A binder for this site on the beta subunit of a ring-hydroxylating dioxygenase from Pseudomonadota faces a mixed chemical problem. The surface offers strand backbone to pair with and nonpolar side chains to cover, but among them lie polar and charged groups that are costly to bury without a partner. All structures and binding effects described here are computed, not measured.

Target sequence: MNMSNVTERITVAQARQLIADYTYTIDDGVLSDWPTYFTEPCIYRITTRQNEEMIMPLSIMLCDNQAMLYDRVEAIEKANIFEPHYYRHVLSDSKVLEMDDESVHMETGFTCVRTMLDGRVTLFATGRYSDHIVLEKGRCLFRSRKVVLDSSKVDTLIAIPL

Starting binder, an 84-residue miniprotein: MTRRELLEALADEALDLAEEYGGEAEIVLEINAPVASPDGYSVSARRNSSGRPLVFIYLDPEAPDPITVEEFQEKLAEVRRARR

Predicted structure:
């Protein structure tokens, strides 16, 4: 009988699978599933390397509960100022920074290529994820995901989450 | 008023609002859609559904000479240092 959720321990393999599943969901454009990767409460934020040293936090995008994640999806689906495009993320191996039985903090580097519907392919962003991942009822979920962009000169609107 | 003066005024307003909300407010920069304000920028503050105070700054990417995220971040840091 597999009723071990009370005693389950988070594993790095499970956390890495969460990161992969999230990334493919974003790259495949299935944004309706994006909020389902997070706990409640949760934090999703995009910031920059330069901004990490600010006394007061400064974010380019901030969702600090599931409702805000769903609101973001709705806004993207209704927006008419974004050129249609797809992401393709290339991730580094994830580095475990801290771990206990219930959670793991991981860092993962990324490069995001953007392809427009007319076929233009550009390097859109590079950066890293700083993730706090927990095990909830046998499933890994993000308690928080912080996207730290390497450049503050992202001059294209960030509509689709990274 | 020059573009630099407007940028500084915007940063001052954002910090004033953040302090009014207890100093724990997070400043969020958004570049989403044209801003209705005559200057092409706006600042507002609200609490999210969990009660956390947020100061939203909207920068209009369609303005003729738009304020960029980078230059606003630099100005905000400058104004904050000047207040100490």
């Amino acid at each position: 009988m597999n009723m071990s959720n009370v005693t389950e321990r988070i594993t790095v393999a499970q956390a890495r699978q969460l990161i992969a599943d999230y990334t493919y969901t974003i790259d495949d454009g299935v944004l309706s599933d994006w909020p389902t990767y997070f706990t409640e409460p949760c934090i999703y934020r995009i910031t920059t390397r330069q901004n990490e040293e600010m006394i007061m936090p400064l974010s380019i995008m901030l969702c600090d509960n599931q409702a805000m994640l769903y609101d973001r999806v709705e806004a993207i689906e209704k927006a008419n100022i974004f050129e249609p495009h797809y992401y393709r993320h290339v991730l580094s191996d994830s580095k475990v920074l801290e771990m206990d039985d219930e959670s793991v903090h991981m860092e993962t580097g990324f490069t995001c290529v953007r392809t427009m519907l007319d076929g233009r392919v550009t390097l859109f962003a590079t950066g890293r994820y700083s993730d706090h991942i927990v095990l909830e009822k046998g499933r890994c979920l993000f308690r928080s995901r912080k996207v730290v962009l390497d450049s503050s000169k992202v001059d294209t609107l960030i509509a689709i989450p990274l | 008023m020059t573009r630099r003066e407007l940028l500084e005024a915007l940063a001052d307003e954002a910090l004033d609002l953040a302090e009014e909300y207890g100093g724990e407010a997070e400043i969020v920069l958004e570049i989403n859609a044209p801003v209705a304000s005559p200057d092409g920028y706006s600042v507002s503050a609200r609490r999210n559904s969990s009660g956390r105070p947020l100061v939203f700054i909207y920068l209009d990417p369609e303005a003729p000479d738009p304020i960029t995220v980078e230059e606003f971040q630099e100005k905000l840091a400058e104004v904050r240092r000047a207040r100490r």

At the start, the binder's first strand pairs with the target backbone, I27 with target P57 and S59, and L29 with target S59. Binder E26, E30 and R52 form salt bridges with target R45, R72 and D64, respectively. The binder's second helix brings E70 against target S152 and K153, and Q73 against target L58. This design is the first lead, and each variant is made from and compared with the current lead.

When introduced into this binder, Q73N has essentially no predicted effect on binding. The shorter amide on the second helix rests against target L58 as glutamine does and finds no new partner. The current lead keeps Q73.

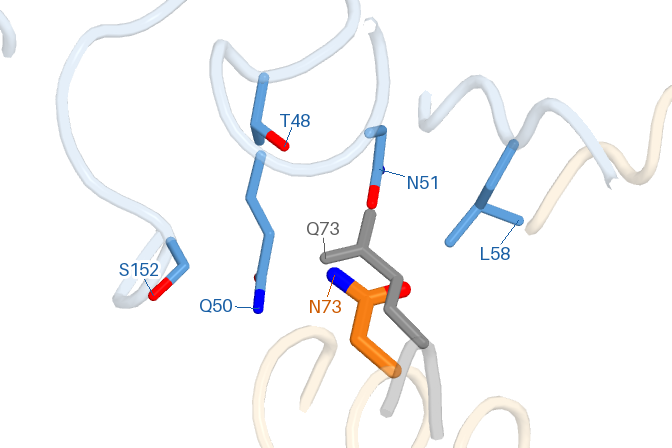
Q73N near target T48, Q50, N51, L58 and S152, with the old side chain in gray, the new one in orange and target residues in blue. Only one of the repeated predictions is pictured each time, with dashes for its possible hydrogen bonds; a bond that most other predictions lack is treated as absent in the text.

From what the model says, Q73E likely enhances binding. Glutamate retains the contact with target L58, adds contact with T48 and N51, and hydrogen-bonds to T48 and S152. Binder R80 also gains a hydrogen bond to the backbone of target I55. Since glutamate and glutamine are nearly the same size, the likely advantage is the carboxylate, a strong acceptor for hydroxyl groups. This variant becomes the current lead.

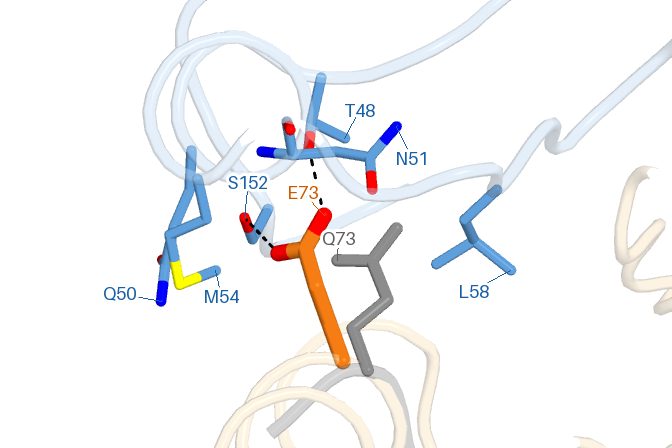
Q73E with target T48, Q50, N51, M54, L58 and S152.

Together, I27G and E73Q may render the binder far less potent at binding the target than the current lead, by the model's estimate. G27 preserves the strand pairing but has no side chain to lay against target L58, and Q73 gives up the hydrogen bonds to target T48 and S152. Binder V69 loses target I60, and E70 loses its contact with S152 and its salt bridge to K153. E73Q alone would only restore the starting design, so a drop this large suggests that I27G also contributes. Neither is kept.

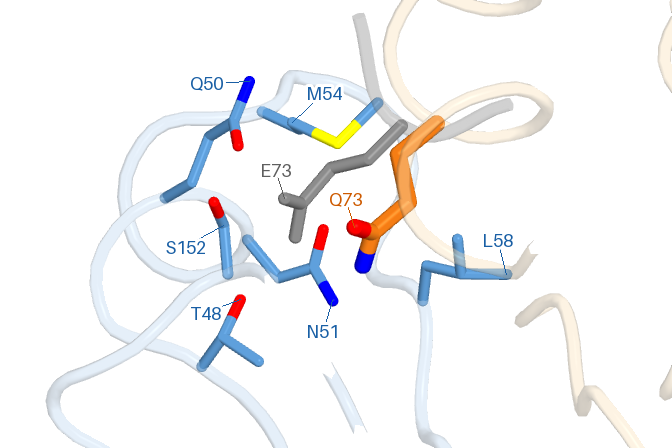
E73Q with target T48, Q50, N51, M54, L58 and S152.

V28Q with E70Q is a predicted loss for binding. On the first strand, Q28 still meets target L62, but sets a polar amide beside that leucine. On the helix, Q70 touches target S152 but loses the backbone hydrogen bond to it and the salt bridge to K153. Either mutation could be responsible, and both are dropped.

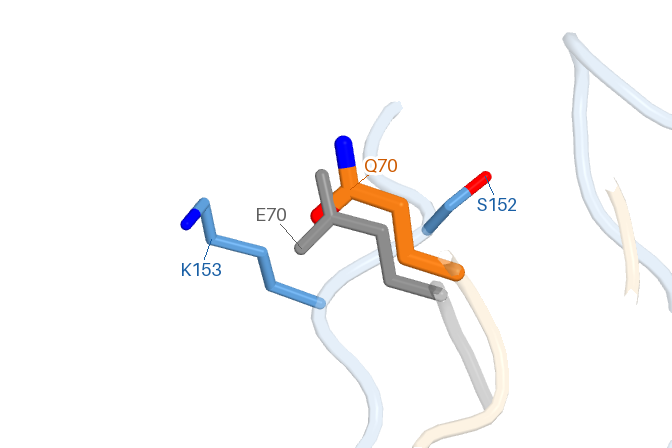
E70Q beside target S152 and K153.

The N48R and E73G substitutions together reduce predicted affinity for the target. R48, on the second strand, trades a hydrogen bond to target D64 for a salt bridge. G73 forfeits the bonds to target T48 and S152 and only grazes M54 and L58. The emptied site, along with glycine's low helix propensity, plausibly outweighs any benefit of the new charge pair. The current lead stands.

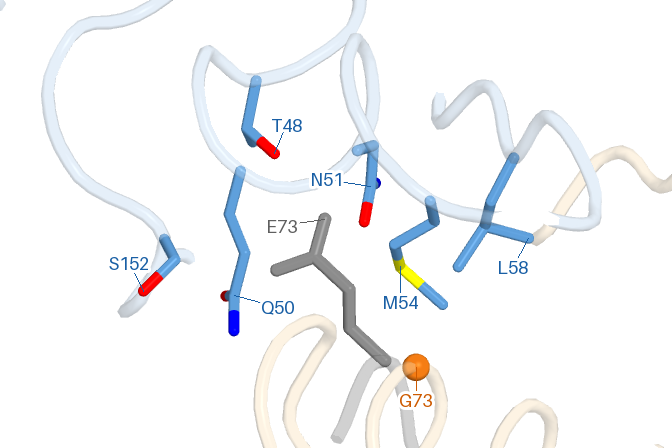
E73G with target T48, Q50, N51, M54, L58 and S152.

Introduced into the current lead, P61N leaves predicted binding about the same. This loop proline only brushes target T156, and asparagine makes no consistent contact, so little seems at stake. Binder E73 picks up a hydrogen bond to target Q50 without evident benefit. P61 stays.

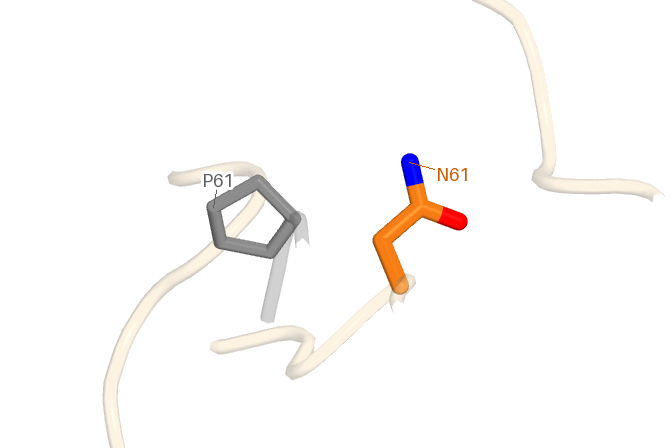
P61N, with the old binder laid onto the new pose and no target residue close enough to draw.

According to the model, the combination of L29M and L76F likely enhances binding. M29 keeps the backbone bond to target S59 and adds side-chain contact with L58 and I60. On the second helix, L76 reaches only target M56, whereas F76 spreads across M56, P57 and L58. Binder E26 loses a hydrogen bond to target S59, and binder L54 leaves target L62. Fuller coverage of the nonpolar patch probably explains the gain, though this variant cannot apportion it. Both mutations enter the current lead.

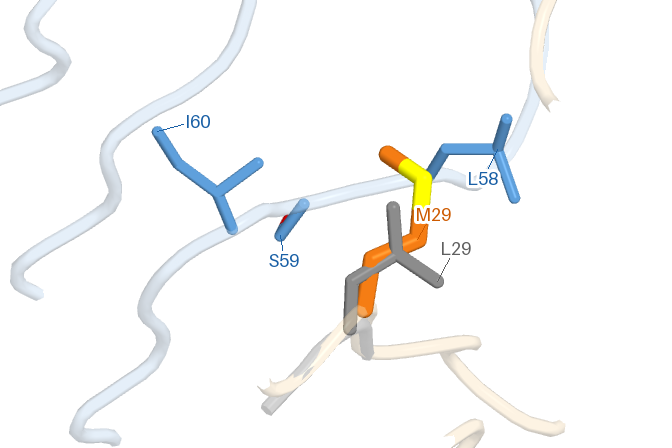
L29M beside target L58, S59 and I60.

E70R is expected to make the binder less potent at binding the target. Arginine maintains the contacts with target S152, including the backbone hydrogen bond, but the salt bridge to K153 disappears. Binder N32 also loses its bond to the backbone of target I158. Replacing an acid with a positive charge near a lysine is the probable cause, in line with the earlier variant carrying Q70. E70 is retained.

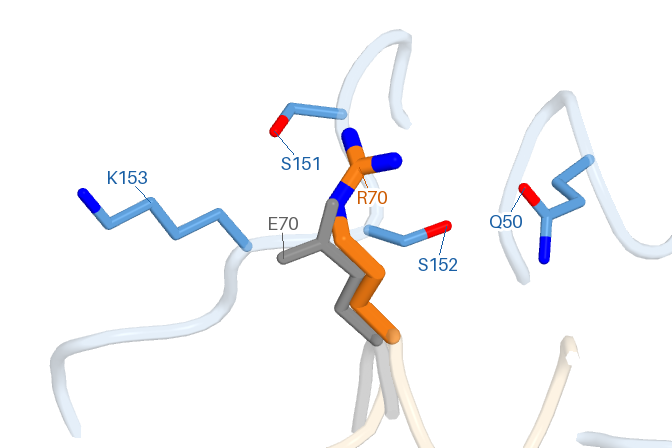
E70R with target Q50, S151, S152 and K153.

A25G is binding-neutral in the prediction. This loop position just before the first strand skims target P57 with or without its methyl group. Binder L54 regains contact with target L62, but the current lead is unchanged.

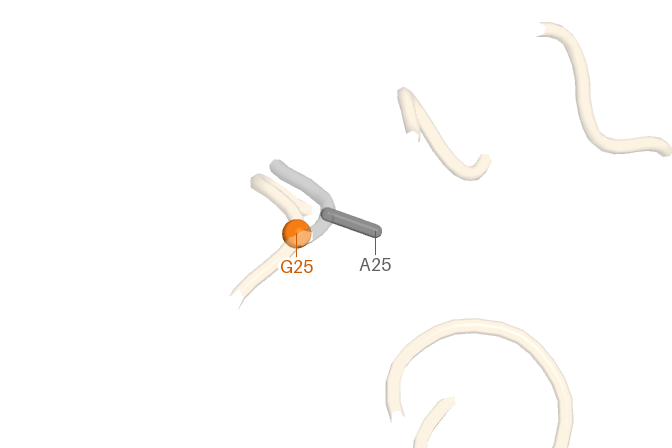
A25G, with no target residue near enough to be drawn.

The paired substitutions V28A and R81D sharply reduce computed affinity. A28 contacts target S59 and L62, while position 81 on the second helix remains marginal to target M54. The larger change is a shifted pose: binder I27 loses its backbone pairing with target P57, R52 its salt bridge to D64, and P61 its contact with T156. Binder L54 and F56 find new contacts that evidently do not compensate. Valine may help seat the strand, but the charge reversal could also be to blame. Neither is carried forward.

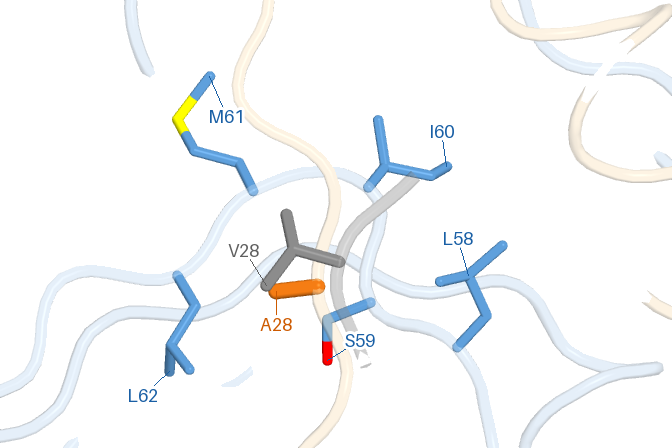
V28A with target L58, S59, I60, M61 and L62.

When introduced together, A25G and M29L have no appreciable effect on modelled binding. G25 again skims target P57, and L29 keeps the backbone bond to S59 while losing contact with L58 and I60. Binder E26 recovers its bond to target S59, and R52 loses its bridge to D64. As A25G is neutral alone, methionine looks dispensable, which suggests that F76 supplies most of the earlier gain. The current lead keeps A25 and M29.

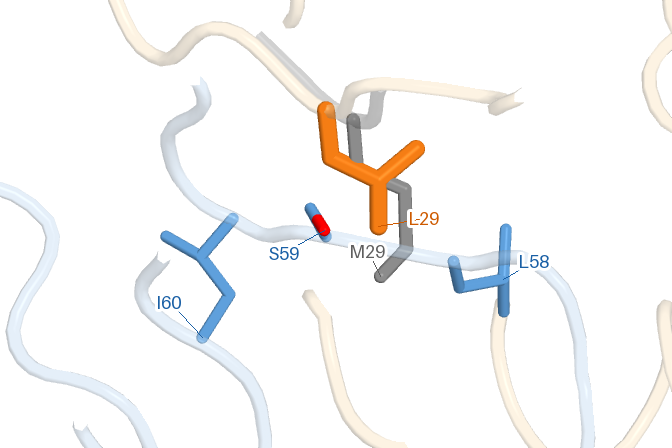
M29L beside target L58, S59 and I60.

From what the model says, A77W likely diminishes binding. Alanine on the second helix sits against target M54 and M56. Tryptophan keeps those contacts and adds a hydrogen bond to target N51, but binder F76 loses target P57 and R80 loses its bond to the I55 backbone. Despite other new contacts, the bulky ring seems to disturb the fit of its helical neighbours. A77 stays.

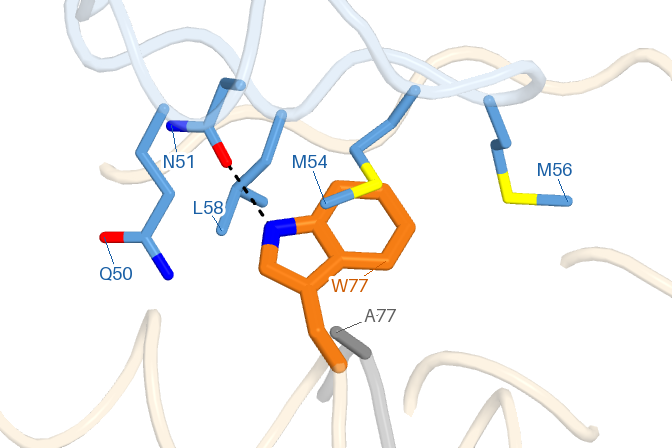
A77W with target Q50, N51, M54, M56 and L58.

M29L with E73L may render the binder much less potent, as modelled, than the current lead. L29 still contacts target L58 and pairs with S59. L73 touches only L58 and cannot hydrogen-bond to target T48 or S152. The backbone bonds from binder I27 to target P57 and from E70 to S152 also vanish. M29L is tolerated in an earlier variant, so suspicion falls mainly on E73L. Both are discarded.

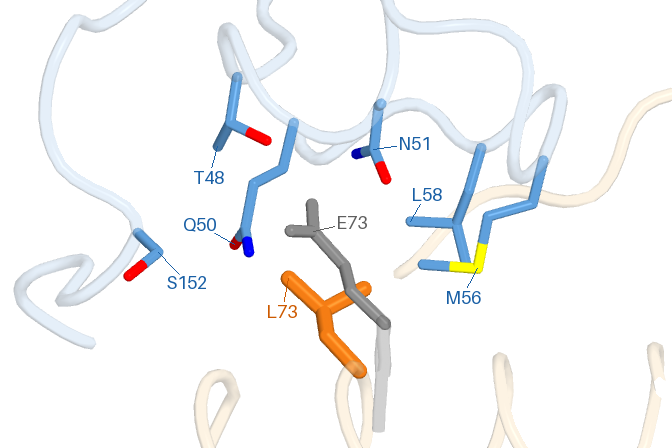
E73L with target T48, Q50, N51, M56, L58 and S152.

E73M with R81M is a large predicted loss for binding. M73 lies against target T48, N51 and L58 but lacks glutamate's hydrogen bonds, and binder E70 loses its salt bridge to target K153. M81, like the arginine, hardly reaches target M54. Although R81M may contribute, the result fits the idea that filling the space at 73 cannot replace its polar bonds. The current lead stands.

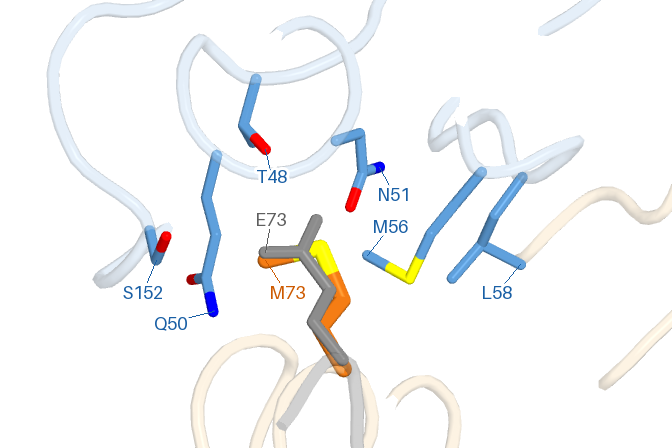
E73M with target T48, Q50, N51, M56, L58 and S152.

The E30W and A77Y substitutions greatly reduce expected affinity. On the first strand, W30 gives up the salt bridge to target R72 for glancing contacts with I60, M61, L62 and R72. Y77 hydrogen-bonds to target N51 but loses M56. Binder R52 also loses its bridge to target D64, and E73 its packing against T48. The lost charge pairs and another large ring at 77 may both matter. Neither mutation is kept.

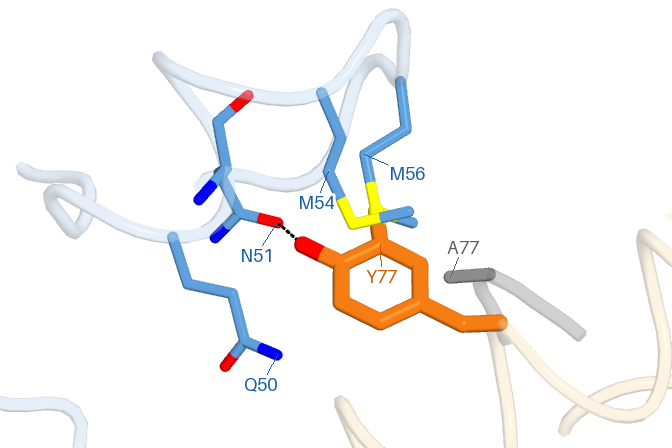
A77Y with target Q50, N51, M54 and M56.

Introduced as a pair, E70D and E74Q have little effect on predicted binding. D70 loses the backbone bond to target S152 but preserves the salt bridge to K153. Its helical neighbour at 74 goes from brushing target Q50 to hydrogen-bonding with it, and binder E73 bonds to Q50 too. Charge seems to matter more than length at 70, although the new bonds could mask a cost. The current lead is unchanged.

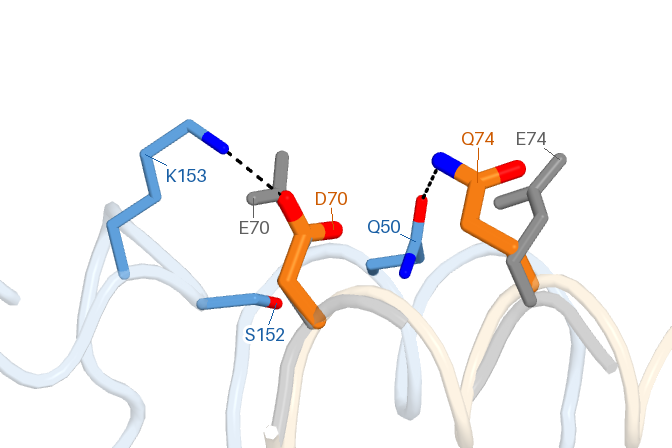
E70D and E74Q with target Q50, S152 and K153.

By the model's account, E26A with R52K likely has no effect on binding. In the loop, A26 gives up the salt bridge to target R45 and most contact with L62. On the third strand, K52 stays near target D64 without bridging to it. These charge pairs apparently add little, perhaps because water competes for them. E26 and R52 remain.

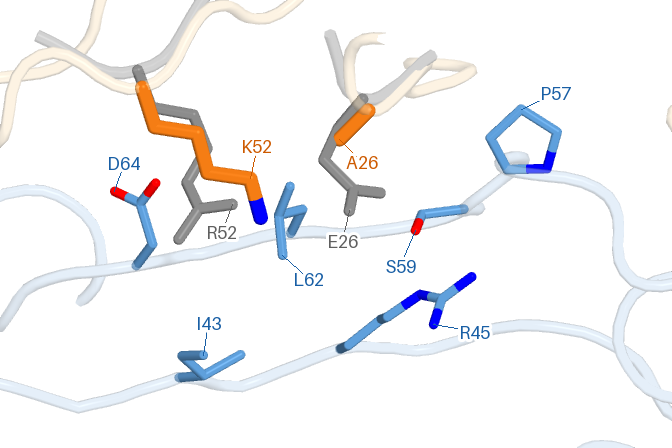
E26A and R52K with target I43, R45, P57, S59, L62 and D64.

A25G with F56Y may render the binder more potent at binding the target, according to the prediction. Position 25 still only skims target P57, and neither ring at binder position 56, on the third strand, makes a lasting target contact. Since A25G alone is neutral on the same lead, the gain points to Y56 or to the combination, but the contacts do not explain it. Both mutations are carried forward.

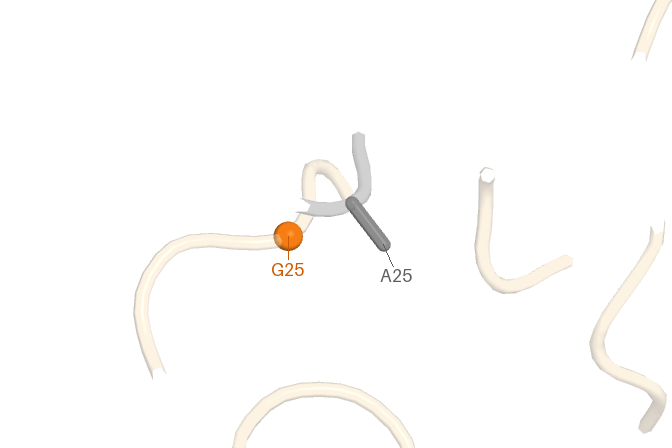
A25G, shown with no target residue in drawing range.

This variant is the best overall. It carries A25G, L29M, F56Y, Q73E and L76F, has a confidently modelled interface, and is predicted to bind far better than the starting design.

Final sequence: MTRRELLEALADEALDLAEEYGGEGEIVMEINAPVASPDGYSVSARRNSSGRPLVYIYLDPEAPDPITVEEFEEKFAEVRRARR

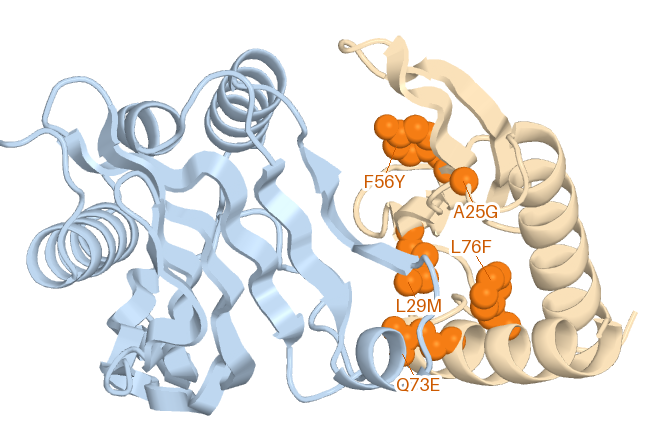
The whole final complex, with the target in pale blue, the binder in pale orange and side chains that differ from the start as orange spheres.

For this target, the predictions favor a strand and a helix that meet around target L58. On the strand, binder positions 27 and 29 pair with the backbone of target P57 and S59. The preferred designs have isoleucine at 27, valine at 28 against target L62, and either methionine or leucine at 29. On the helix, the clearest preference is glutamate at 73, hydrogen-bonded to target T48 and S152. Alongside it, the predictions favor an acid at 70 for target K153, phenylalanine at 76 over target M56, P57 and L58, and a small residue at 77.

They disfavor amide, nonpolar or glycine replacements for E73, a positive charge at 70 and large rings at 77. Shrinking I27, replacing V28 or removing the E30 salt bridge to target R72 also looks risky, though each appears only alongside another mutation. Binder positions 25, 26, 52 and 61 seem tolerant of the changes tried, and tyrosine at 56 is favored in the company of G25 for reasons the interface does not reveal.